Interviewer: The target is a DUF2750 domain-containing protein from the Oceanospirillaceae family. Its binding site sets greasy side chains among many acidic ones, so how can a small helical protein bury the grease without stranding the charges?
The target sequence is MRFTPYDEEYAAVPELRGAELLDYFLLRAFETEEVWSLREGKDWMIRDASEHRVMSLWPYKRYASDAALDIWQSGRPDAVALEYFLEDIIPELIADNILFDVMPRNGETGFLISPQKLASIFEGMMDAGEYRLDG
The starting binder, 72 residues long, is SKKERILALLEYAKSKANEKDKEIIEKGIKELEKIEDAEEFIKMLYDFVKNGGLSPTMRIYLLIEIGKIIHQ

This is the structural model for those sequences.
Amino acid sequence: MRFTPYDEEYAAVPELRGAELLDYFLLRAFETEEVWSLREGKDWMIRDASEHRVMSLWPYKRYASDAALDIWQSGRPDAVALEYFLEDIIPELIADNILFDVMPRNGETGFLISPQKLASIFEGMMDAGEYRLDG
Amino acid sequence: SKKERILALLEYAKSKANEKDKEIIEKGIKELEKIEDAEEFIKMLYDFVKNGGLSPTMRIYLLIEIGKIIHQ
């Protein structure tokens, strides 16, 4: 569970597009209380994506491993606790103007979002104690 | 039973859904509650969730929560 989603869930992920990728990440990362990305050596992998520098995010090791085996073979999957991500990592990335690429898969960009906006969403979820379904 | 828990999940999801998803979920509950065979219920449940026309966010939410019920 911690490292891999349910099979039915995993099989459905390739059908997700745009904001659906962010929604999925939020649902699972809030629940698991950790965030996965790729390291290069001791540093997080930061790459150029068009006009931006980006750091990839996933809710499970399996997705990060898939990406590393596919096109980012220098990357090593690693996780941080959600609290550390919000308190320590996001502020550094804001200072460096780095965006998040949420749920990149099958060699395709996921959902691009600023660290400020992502932090704001997580703060709202923590205040409510849940991920809110559209209503 | 898993069927009862899944139907309760669907009622909860309906209560939180937008109007389009509400209508879809309501119809799905009516069709699914008729299915007595446990294996057929699960098969038709996943078909409903994947192919029933739900918003993508509701669809993935239900796949996650159904997984928790089925896989414990």
């Amino acid at each position: 569970m911690r490292f891999t989603p349910y099979d039915e869930e995993y099989a459905a992920v390739p059908e997700l597009r745009g904001a659906e990728l962010l929604d999925y990440f939020l649902l699972r990362a809030f629940e698991t209380e950790e965030v996965w990305s790729l390291r290069e050596g001791k540093d997080w992998m930061i790459r150029d994506a068009s006009e931006h520098r980006v750091m990839s995010l996933w809710p499970y090791k399996r997705y990060a491993s898939d990406a590393a085996l596919d096109i980012w073979q220098s990357g090593r999957p690693d996780a941080v606790a959600l609290e550390y991500f919000l308190e320590d990592i996001i502020p550094e990335l804001i200072a460096d103007n780095i965006l998040f690429d949420v749920m990149p898969r099958n060699g395709e960009t996921g959902f691009l979002i600023s660290p400020q906006k992502l932090a704001s969403i997580f703060e709202g979820m923590m205040d409510a104690g849940e991920y809110r379904l559209d209503g | 039973s898993k069927k009862e828990r899944i139907l309760a999940l669907l009622e909860y999801a309906k209560s939180k859904a937008n109007e389009k998803d509400k209508e879809i979920i309501e119809k799905g509950i009516k069709e699914l509650e008729k299915i007595e065979d446990a294996e057929e219920f699960i098969k038709m449940l996943y078909d409903f969730v994947k192919n029933g026309g739900l918003s993508p966010t509701m669809r993935i939410y239900l796949l996650i929560e159904i997984g928790k019920i089925i896989h414990q």

Designer: It has to do two jobs with one surface. On the target, Leu16, Tyr24 and Leu27 offer apolar contact, while Glu8, Glu9, Glu15, Glu20 and Glu31 bring negative charge, with Arg28 as a positive exception. The binder answers mostly with helix 4: Ile60 and Ile64 pack on the greasy part, and Lys68 pairs with Glu31. None of this is measured. The structures are models, and the effects on binding are predictions read from how those modelled interfaces score.

Interviewer: Start with Lys68, near the end of the binder's helix 4. Does K68T tend to improve or spoil binding?

Designer: It tends to spoil it, and the predicted loss is large. The starting design stays the working design. Lys68 packs on the target's Tyr6 and forms a salt bridge with Glu31, despite having Arg28 close by. With Thr68 the model settles on no reliable arrangement. A likely reason is that threonine has no charge to offer Glu31.

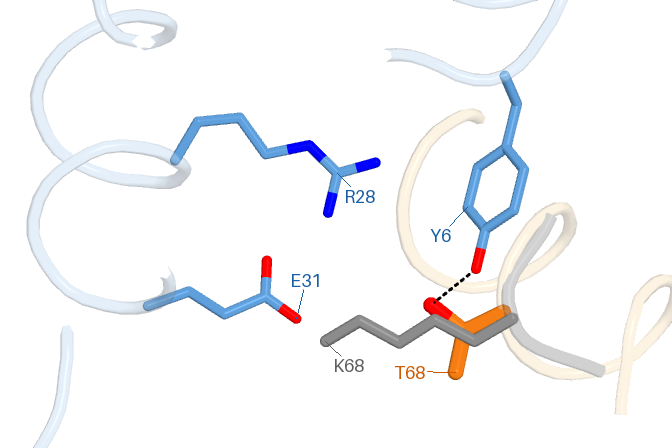
K68T on the binder, old side chain gray and new one orange, with the target's Tyr6, Arg28 and Glu31 in blue. Here and below, any dashes link polar atoms that lie close in one sampled model; the text counts only contacts that most of the models share.

Interviewer: Next, two mutations together on helix 4: R59K + Y61M. Better, worse or tie?

Designer: Better, by prediction, and both mutations carry forward. Arg59 has only a marginal contact with the target's Glu20, whereas Lys59 packs on Glu15 and forms a salt bridge with it. Tyr61 packs on Leu27 and Leu133, and Met61 holds neither steadily. Contacts from Pro56 to Glu20 and from Thr57 to Asp23 also disappear. The new salt bridge may outweigh those losses, but the pair can't be split into separate credits.

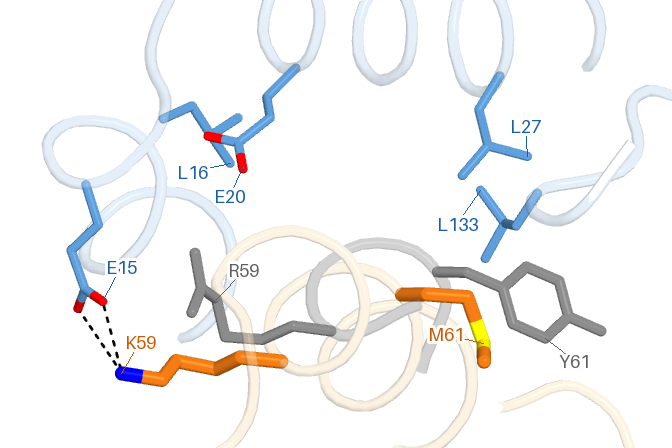
R59K and Y61M on the binder, with the target's Glu15, Leu16, Glu20, Leu27 and Leu133.

Interviewer: Ile64 is further along the same helix. How does I64Y affect the favourability of binding?

Designer: It goes down sharply in the predictions, so the working design is unchanged. Ile64 packs on the target's Glu9, Tyr24 and Arg28. Tyr64 leaves the model without a dependable pose, so its contacts can't be read. Tyrosine is larger and carries a polar hydroxyl, which may suit this packed spot poorly.

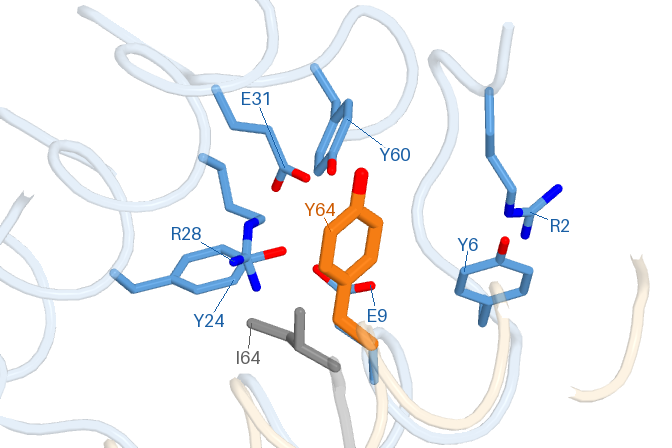
I64Y on the binder, with the target's Arg2, Tyr6, Glu9, Tyr24, Arg28, Glu31 and Tyr60.

Interviewer: Now E65L + K68S, both on helix 4. Does the pair improve or spoil binding?

Designer: It is predicted to spoil it badly, and neither mutation is kept. Glu65 sits near the target's Glu31, like charge facing like, so removing it might sound helpful. But Lys68, which pairs with that same Glu31, goes too, and no trustworthy pose remains. Losing the lysine's charge is a plausible cause, though the pair doesn't show what E65L does alone.

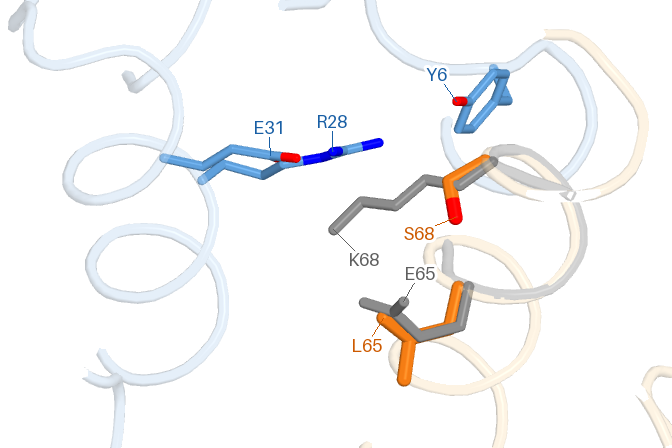
E65L and K68S on the binder, with the target's Tyr6, Arg28 and Glu31.

Interviewer: K16R + K59Y joins a change on helix 1 to one on helix 4. Better, worse or tie?

Designer: Worse, the predictions say, so Lys16 and Lys59 stay. Arg16 gains a salt bridge with the target's Glu130. Tyr59 gives up the one Lys59 made with Glu15 and packs on Leu16 and Glu20 instead. The whole pose shifts: Pro56 and Thr57 gain contacts, while Ile60 loses Glu9 and Val13, and Leu63 loses Glu8. Swapping a charged partner of Glu15 for a neutral one may hurt, but two mutations and a moving pose blur the cause.

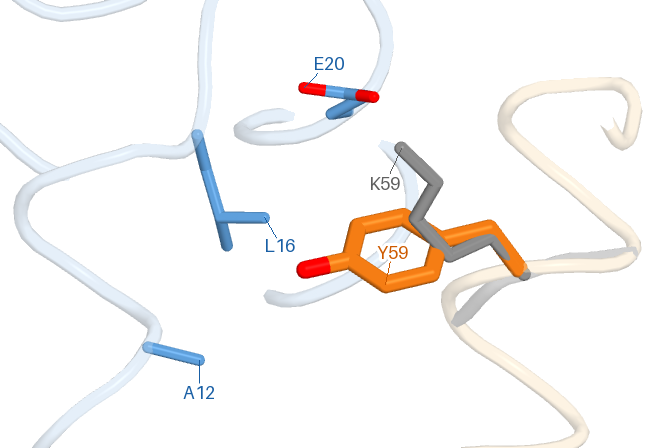
K59Y, with the old binder laid onto the new pose, and the target's Ala12, Leu16 and Glu20.

Interviewer: What about L63Y + E65R, again on helix 4? Does favourability move?

Designer: It is essentially unaffected in the predictions, and the working design stays as it was. Leu63 packs on the target's Glu8, and Tyr63 spreads over Glu8, Glu9 and Ala12. Arg65 removes the like-charge clash with Glu31 but finds no steady partner. Meanwhile Lys59 stops packing on Glu15, and Ile64 on Tyr24. Gains and losses may roughly cancel.

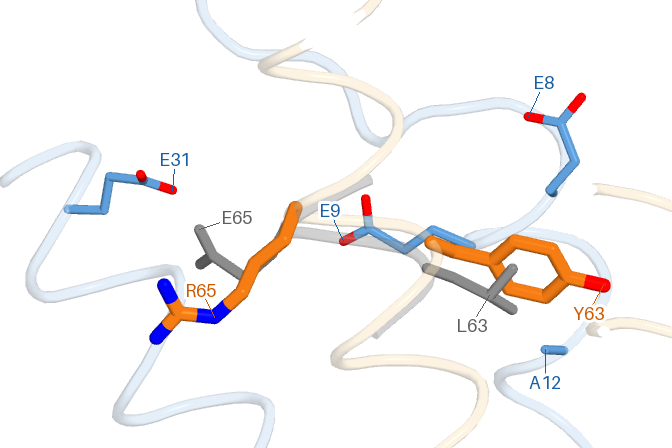
L63Y and E65R on the binder, with the target's Glu8, Glu9, Ala12 and Glu31.

Interviewer: Ile60 sits mid-helix. Does I60V improve or spoil binding?

Designer: It tends to improve it, by prediction, and Val60 joins the working design. Ile60 packs on the target's Glu9, Val13, Leu16 and Tyr24. Val60 keeps the last three and trades Glu9 for Ala12, which Lys59 now touches as well. This mutation stands alone, so the gain belongs to it. Perhaps the smaller side chain, still fully apolar, simply fits better here.

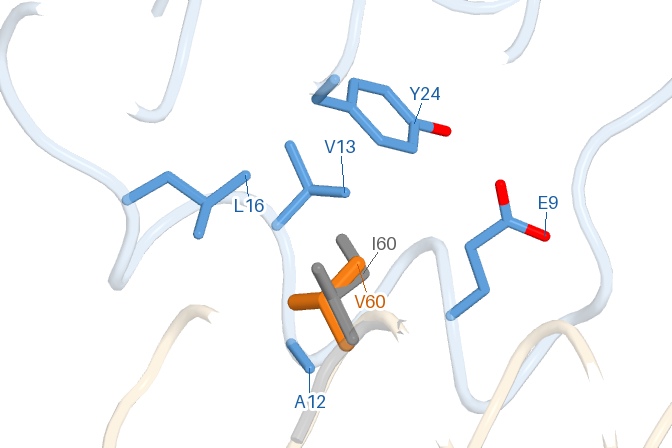
I60V on the binder, with the target's Glu9, Ala12, Val13, Leu16 and Tyr24.

Interviewer: Leu63 again, this time as L63K. Better, worse or tie?

Designer: Worse, and by a wide predicted margin, so Leu63 stays. It packs on the target's Glu8 and Glu9, where a positive charge looks attractive on paper. Yet the model finds no convincing pose with Lys63. The likely lesson is that charge attraction doesn't replace leucine's apolar character here.

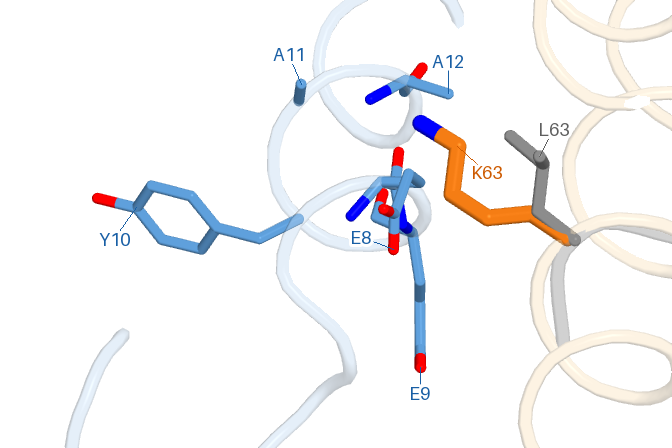
L63K, with the variant laid onto the earlier design's pose, and the target's Glu8, Glu9, Tyr10, Ala11 and Ala12.

Interviewer: And T57S + M61Y, both on helix 4? What happens to favourability?

Designer: It goes down in the predictions, and the working design keeps Thr57 and Met61. Thr57 hydrogen-bonds to the target's Glu20, while Ser57 bonds to Asp23 through its backbone. Met61 now packs on Leu27 and Leu133, but Tyr61 keeps only Leu133. Lys59 also loses Ala12, and Leu63 loses Glu9. The loss of apolar contact at Leu27 may contribute, though the pair leaves the blame shared.

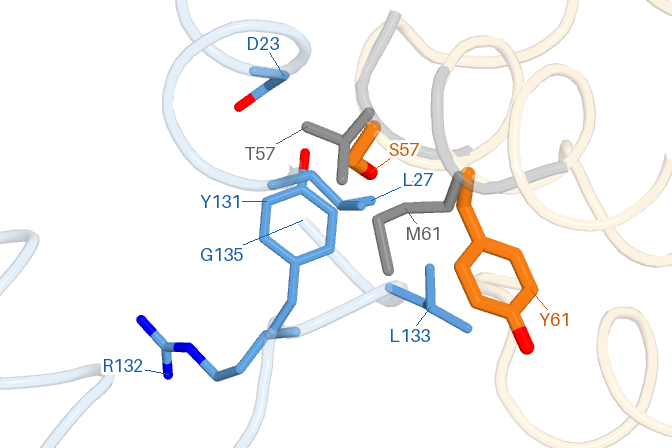
T57S and M61Y, with the old binder laid onto the new pose, and the target's Asp23, Leu27, Tyr131, Arg132, Leu133 and Gly135.

Interviewer: Then K59I + E65D on the same helix. Improve or spoil?

Designer: It is predicted to spoil binding heavily, and neither mutation is kept. Lys59 packs on the target's Ala12 and Glu15 and has its salt bridge with Glu15. Glu65 has no steady contact at this stage. The variant yields no reliable pose. Isoleucine can't pair with Glu15, which is a reasonable suspicion, but E65D came along too.

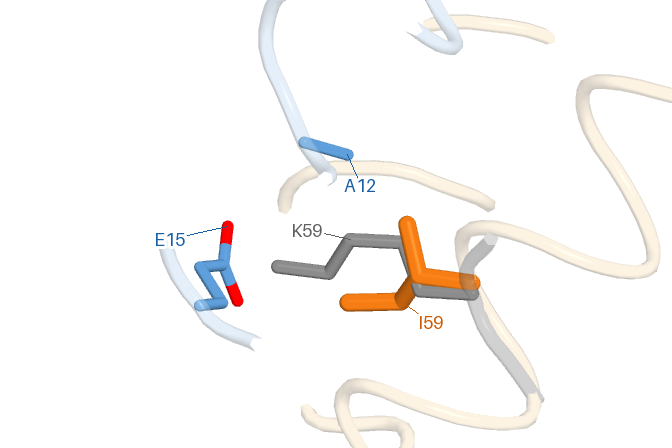
K59I, with the variant laid onto the earlier design's pose, and the target's Ala12 and Glu15.

Interviewer: T57Y + G67L puts more bulk at two places on helix 4. Better, worse or tie?

Designer: Worse, as predicted, and both are dropped. Tyr57 packs on the target's Leu16, Glu20, Asp23 and Tyr24, and Leu67 on Tyr6 and Glu8, where Gly67 has almost no contact. But the hydrogen bond from Thr57 to Glu20 goes, and Tyr46, Lys59 and Leu63 lose Glu8, Ala12 and Glu9 respectively. The added bulk may disturb packing that was already working.

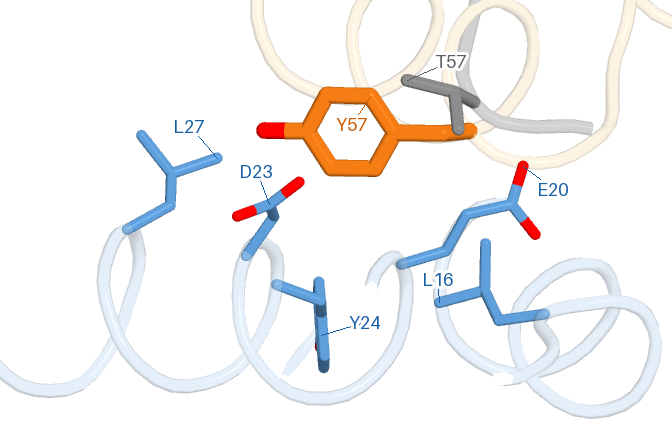
T57Y on the binder, with the target's Leu16, Glu20, Asp23, Tyr24 and Leu27.

Interviewer: Pro56 is at the start of helix 4, and Gly67 is near its end. How does P56E + G67N affect favourability?

Designer: It falls a long way in the predictions, so the working design holds. Pro56 packs on the target's Glu15 and Leu16, and Gly67 only grazes Tyr6. With both changed, no dependable pose appears. A glutamate at 56 would bring negative charge towards Glu15, a plausible problem, but G67N can't be cleared.

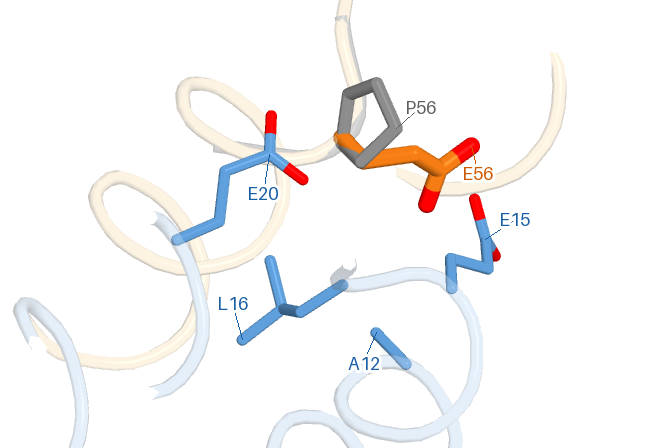
P56E, with the variant laid onto the earlier design's pose, and the target's Ala12, Glu15, Leu16 and Glu20.

Interviewer: L63I keeps the side chain apolar and the same size. Does it improve or spoil binding?

Designer: It tends to spoil it, and the predicted drop is large, so Leu63 remains. Ile63 still packs on the target's Glu8 and Glu9, just as Leu63 does. The one listed loss is Lys59's contact with Ala12. The contacts don't account for so big a fall.

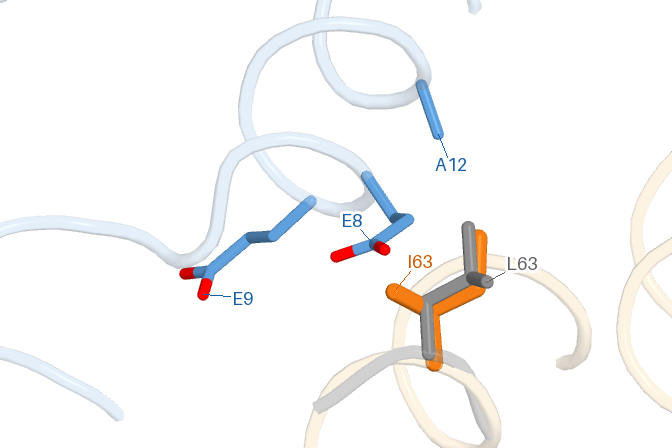
L63I on the binder, with the target's Glu8, Glu9 and Ala12.

Interviewer: E36D + M61F pairs a loop mutation with one on helix 4. Better, worse or tie?

Designer: Worse, in the predictions, and neither is adopted. Position 36 has no steady target contact before or after. Met61 packs on the target's Leu27 and Leu133, and Phe61 only on Leu133. The pose shifts, bringing Lys16 to Leu133, Asn18 to Asp134 and Pro56 to Ala19. In exchange, Pro56 loses Glu15, Thr57 its hydrogen bond to Glu20, and Lys59 Ala12. The rigid aromatic ring may fit less well than flexible methionine, but that's an inference from a pair.

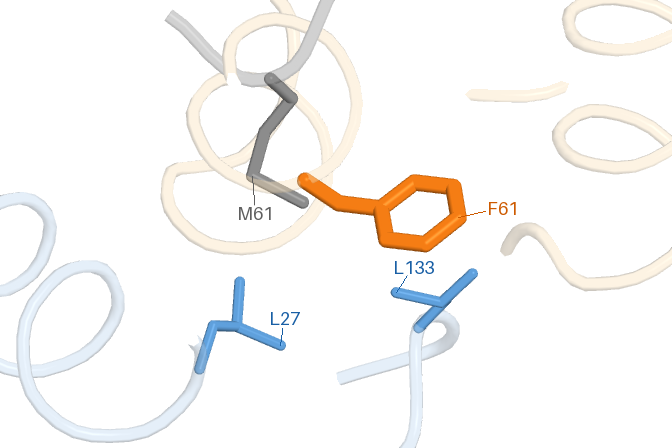
M61F on the binder, with the target's Leu27 and Leu133.

Interviewer: L9M + T57S combines helix 1 with helix 4. Where does favourability go?

Designer: It goes up, by prediction, and both mutations enter the working design. Residue 9 touches nothing steadily on the target, as leucine or as methionine. Thr57 hydrogen-bonds to Glu20, while Ser57 packs on Glu20 without that bond. Nothing in the contacts explains the gain, and the credit can't be divided.

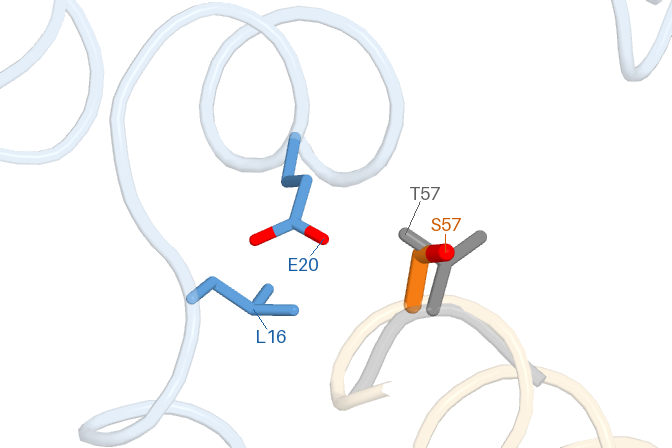
T57S on the binder, with the target's Leu16 and Glu20.

Interviewer: A13L + K16R is entirely on helix 1. Does it improve or spoil binding?

Designer: It seems to do neither in the predictions, so the working design is unchanged. Neither position has a steady target contact, before or after. With no contact at stake, little change is unsurprising.

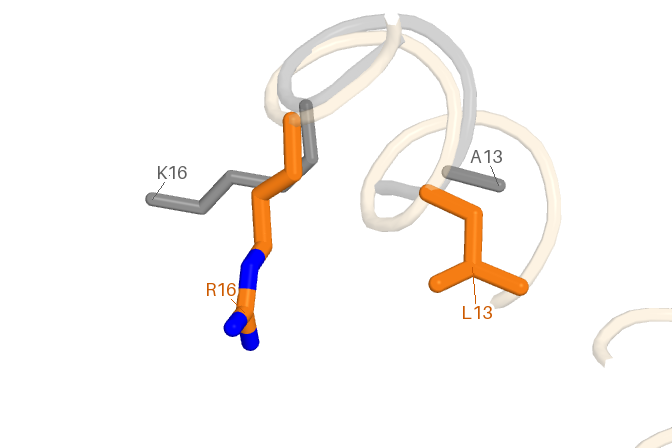
A13L and K16R on the binder, with no target residue close enough to be drawn.

Interviewer: Back to Pro56, now alone, as P56H. Better, worse or tie?

Designer: Worse, with a large predicted loss, and Pro56 stays. It packs on the target's Glu15, and His56 leaves no arrangement the model can trust. Histidine is bulkier and more polar, which may not suit this spot.

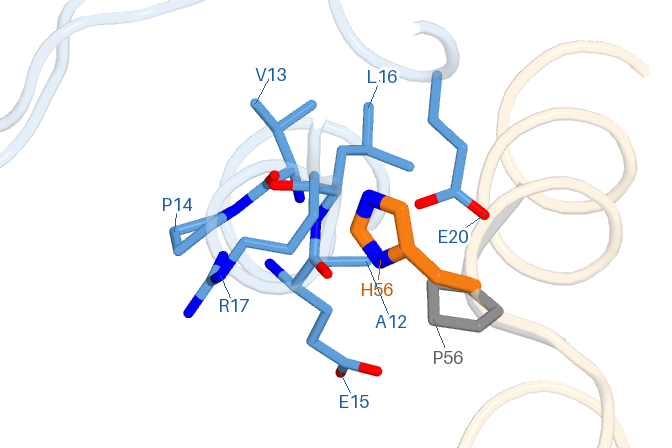
P56H, with the variant laid onto the earlier design's pose, and the target's Ala12, Val13, Pro14, Glu15, Leu16, Arg17 and Glu20.

Interviewer: And L45V, on helix 3? What does it do to favourability?

Designer: It leaves it about where it was, by prediction, and Leu45 is kept. Residue 45 doesn't contact the target steadily in either form. Leu63 loses its packing on Glu9, apparently at little cost.

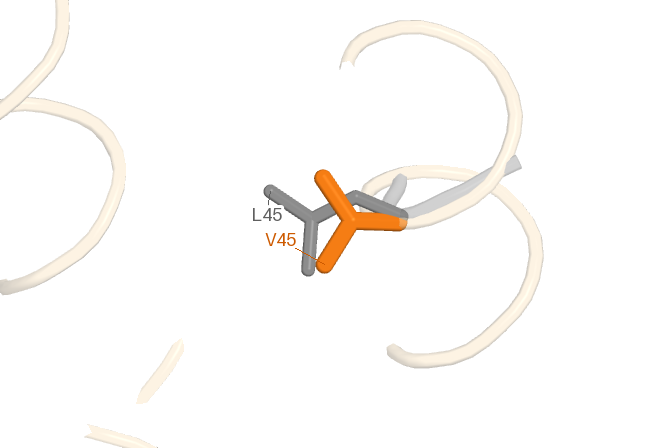
L45V on the binder, with no target residue close enough to be drawn.

Interviewer: So which design comes out best overall?

Designer: The one holding L9M, T57S, R59K, I60V and Y61M. It is predicted to bind far better than the starting design, and its modelled interface is a confident one. Whether it binds in reality is unknown.
The final sequence is SKKERILAMLEYAKSKANEKDKEIIEKGIKELEKIEDAEEFIKMLYDFVKNGGLSPSMKVMLLIEIGKIIHQ

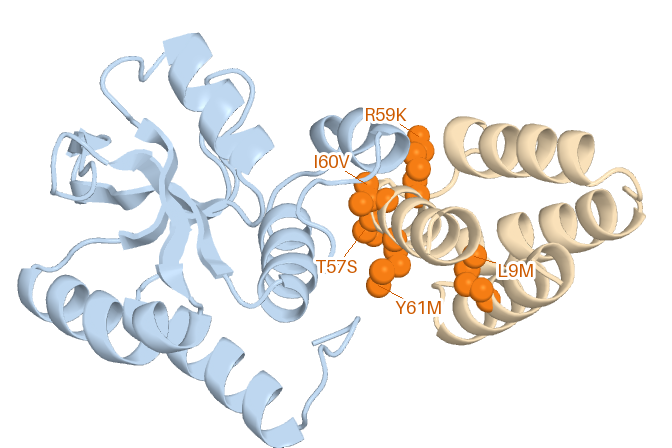
The whole final complex, target pale blue and binder pale orange, with the side chains that differ from the start as orange spheres.

Interviewer: What does this target want from a binder, then?

Designer: The predictions favor a helix with an apolar face and well-placed positive charges. Lysine at 68 looks essential: it pairs with the target's Glu31, and both neutral replacements cost a great deal, one of them alone. Lysine at 59 suits Glu15, and tyrosine and isoleucine there both came with losses, though always alongside another mutation.

The apolar positions are particular about shape. Valine is favored over isoleucine at 60, against Ala12, Val13, Leu16 and Tyr24. Isoleucine is favored over tyrosine at 64. At 63, keep leucine: lysine and isoleucine each do much worse alone, while tyrosine drew level only in company with E65R.

Proline at 56 is worth keeping, since histidine alone fails badly in the predictions and glutamate did so in a pair. At 57, a small residue seems safer than tyrosine, but serine appeared in both a better and a worse pair. At 61, methionine looks preferable to an aromatic, again only from pairs. Glu65 sits uncomfortably near Glu31, yet no replacement has been tested alone, so that question is open.

What to avoid is trading away the lysines that meet the acids, or adding bulk merely to collect contacts. More contacts did not reliably mean stronger predicted binding.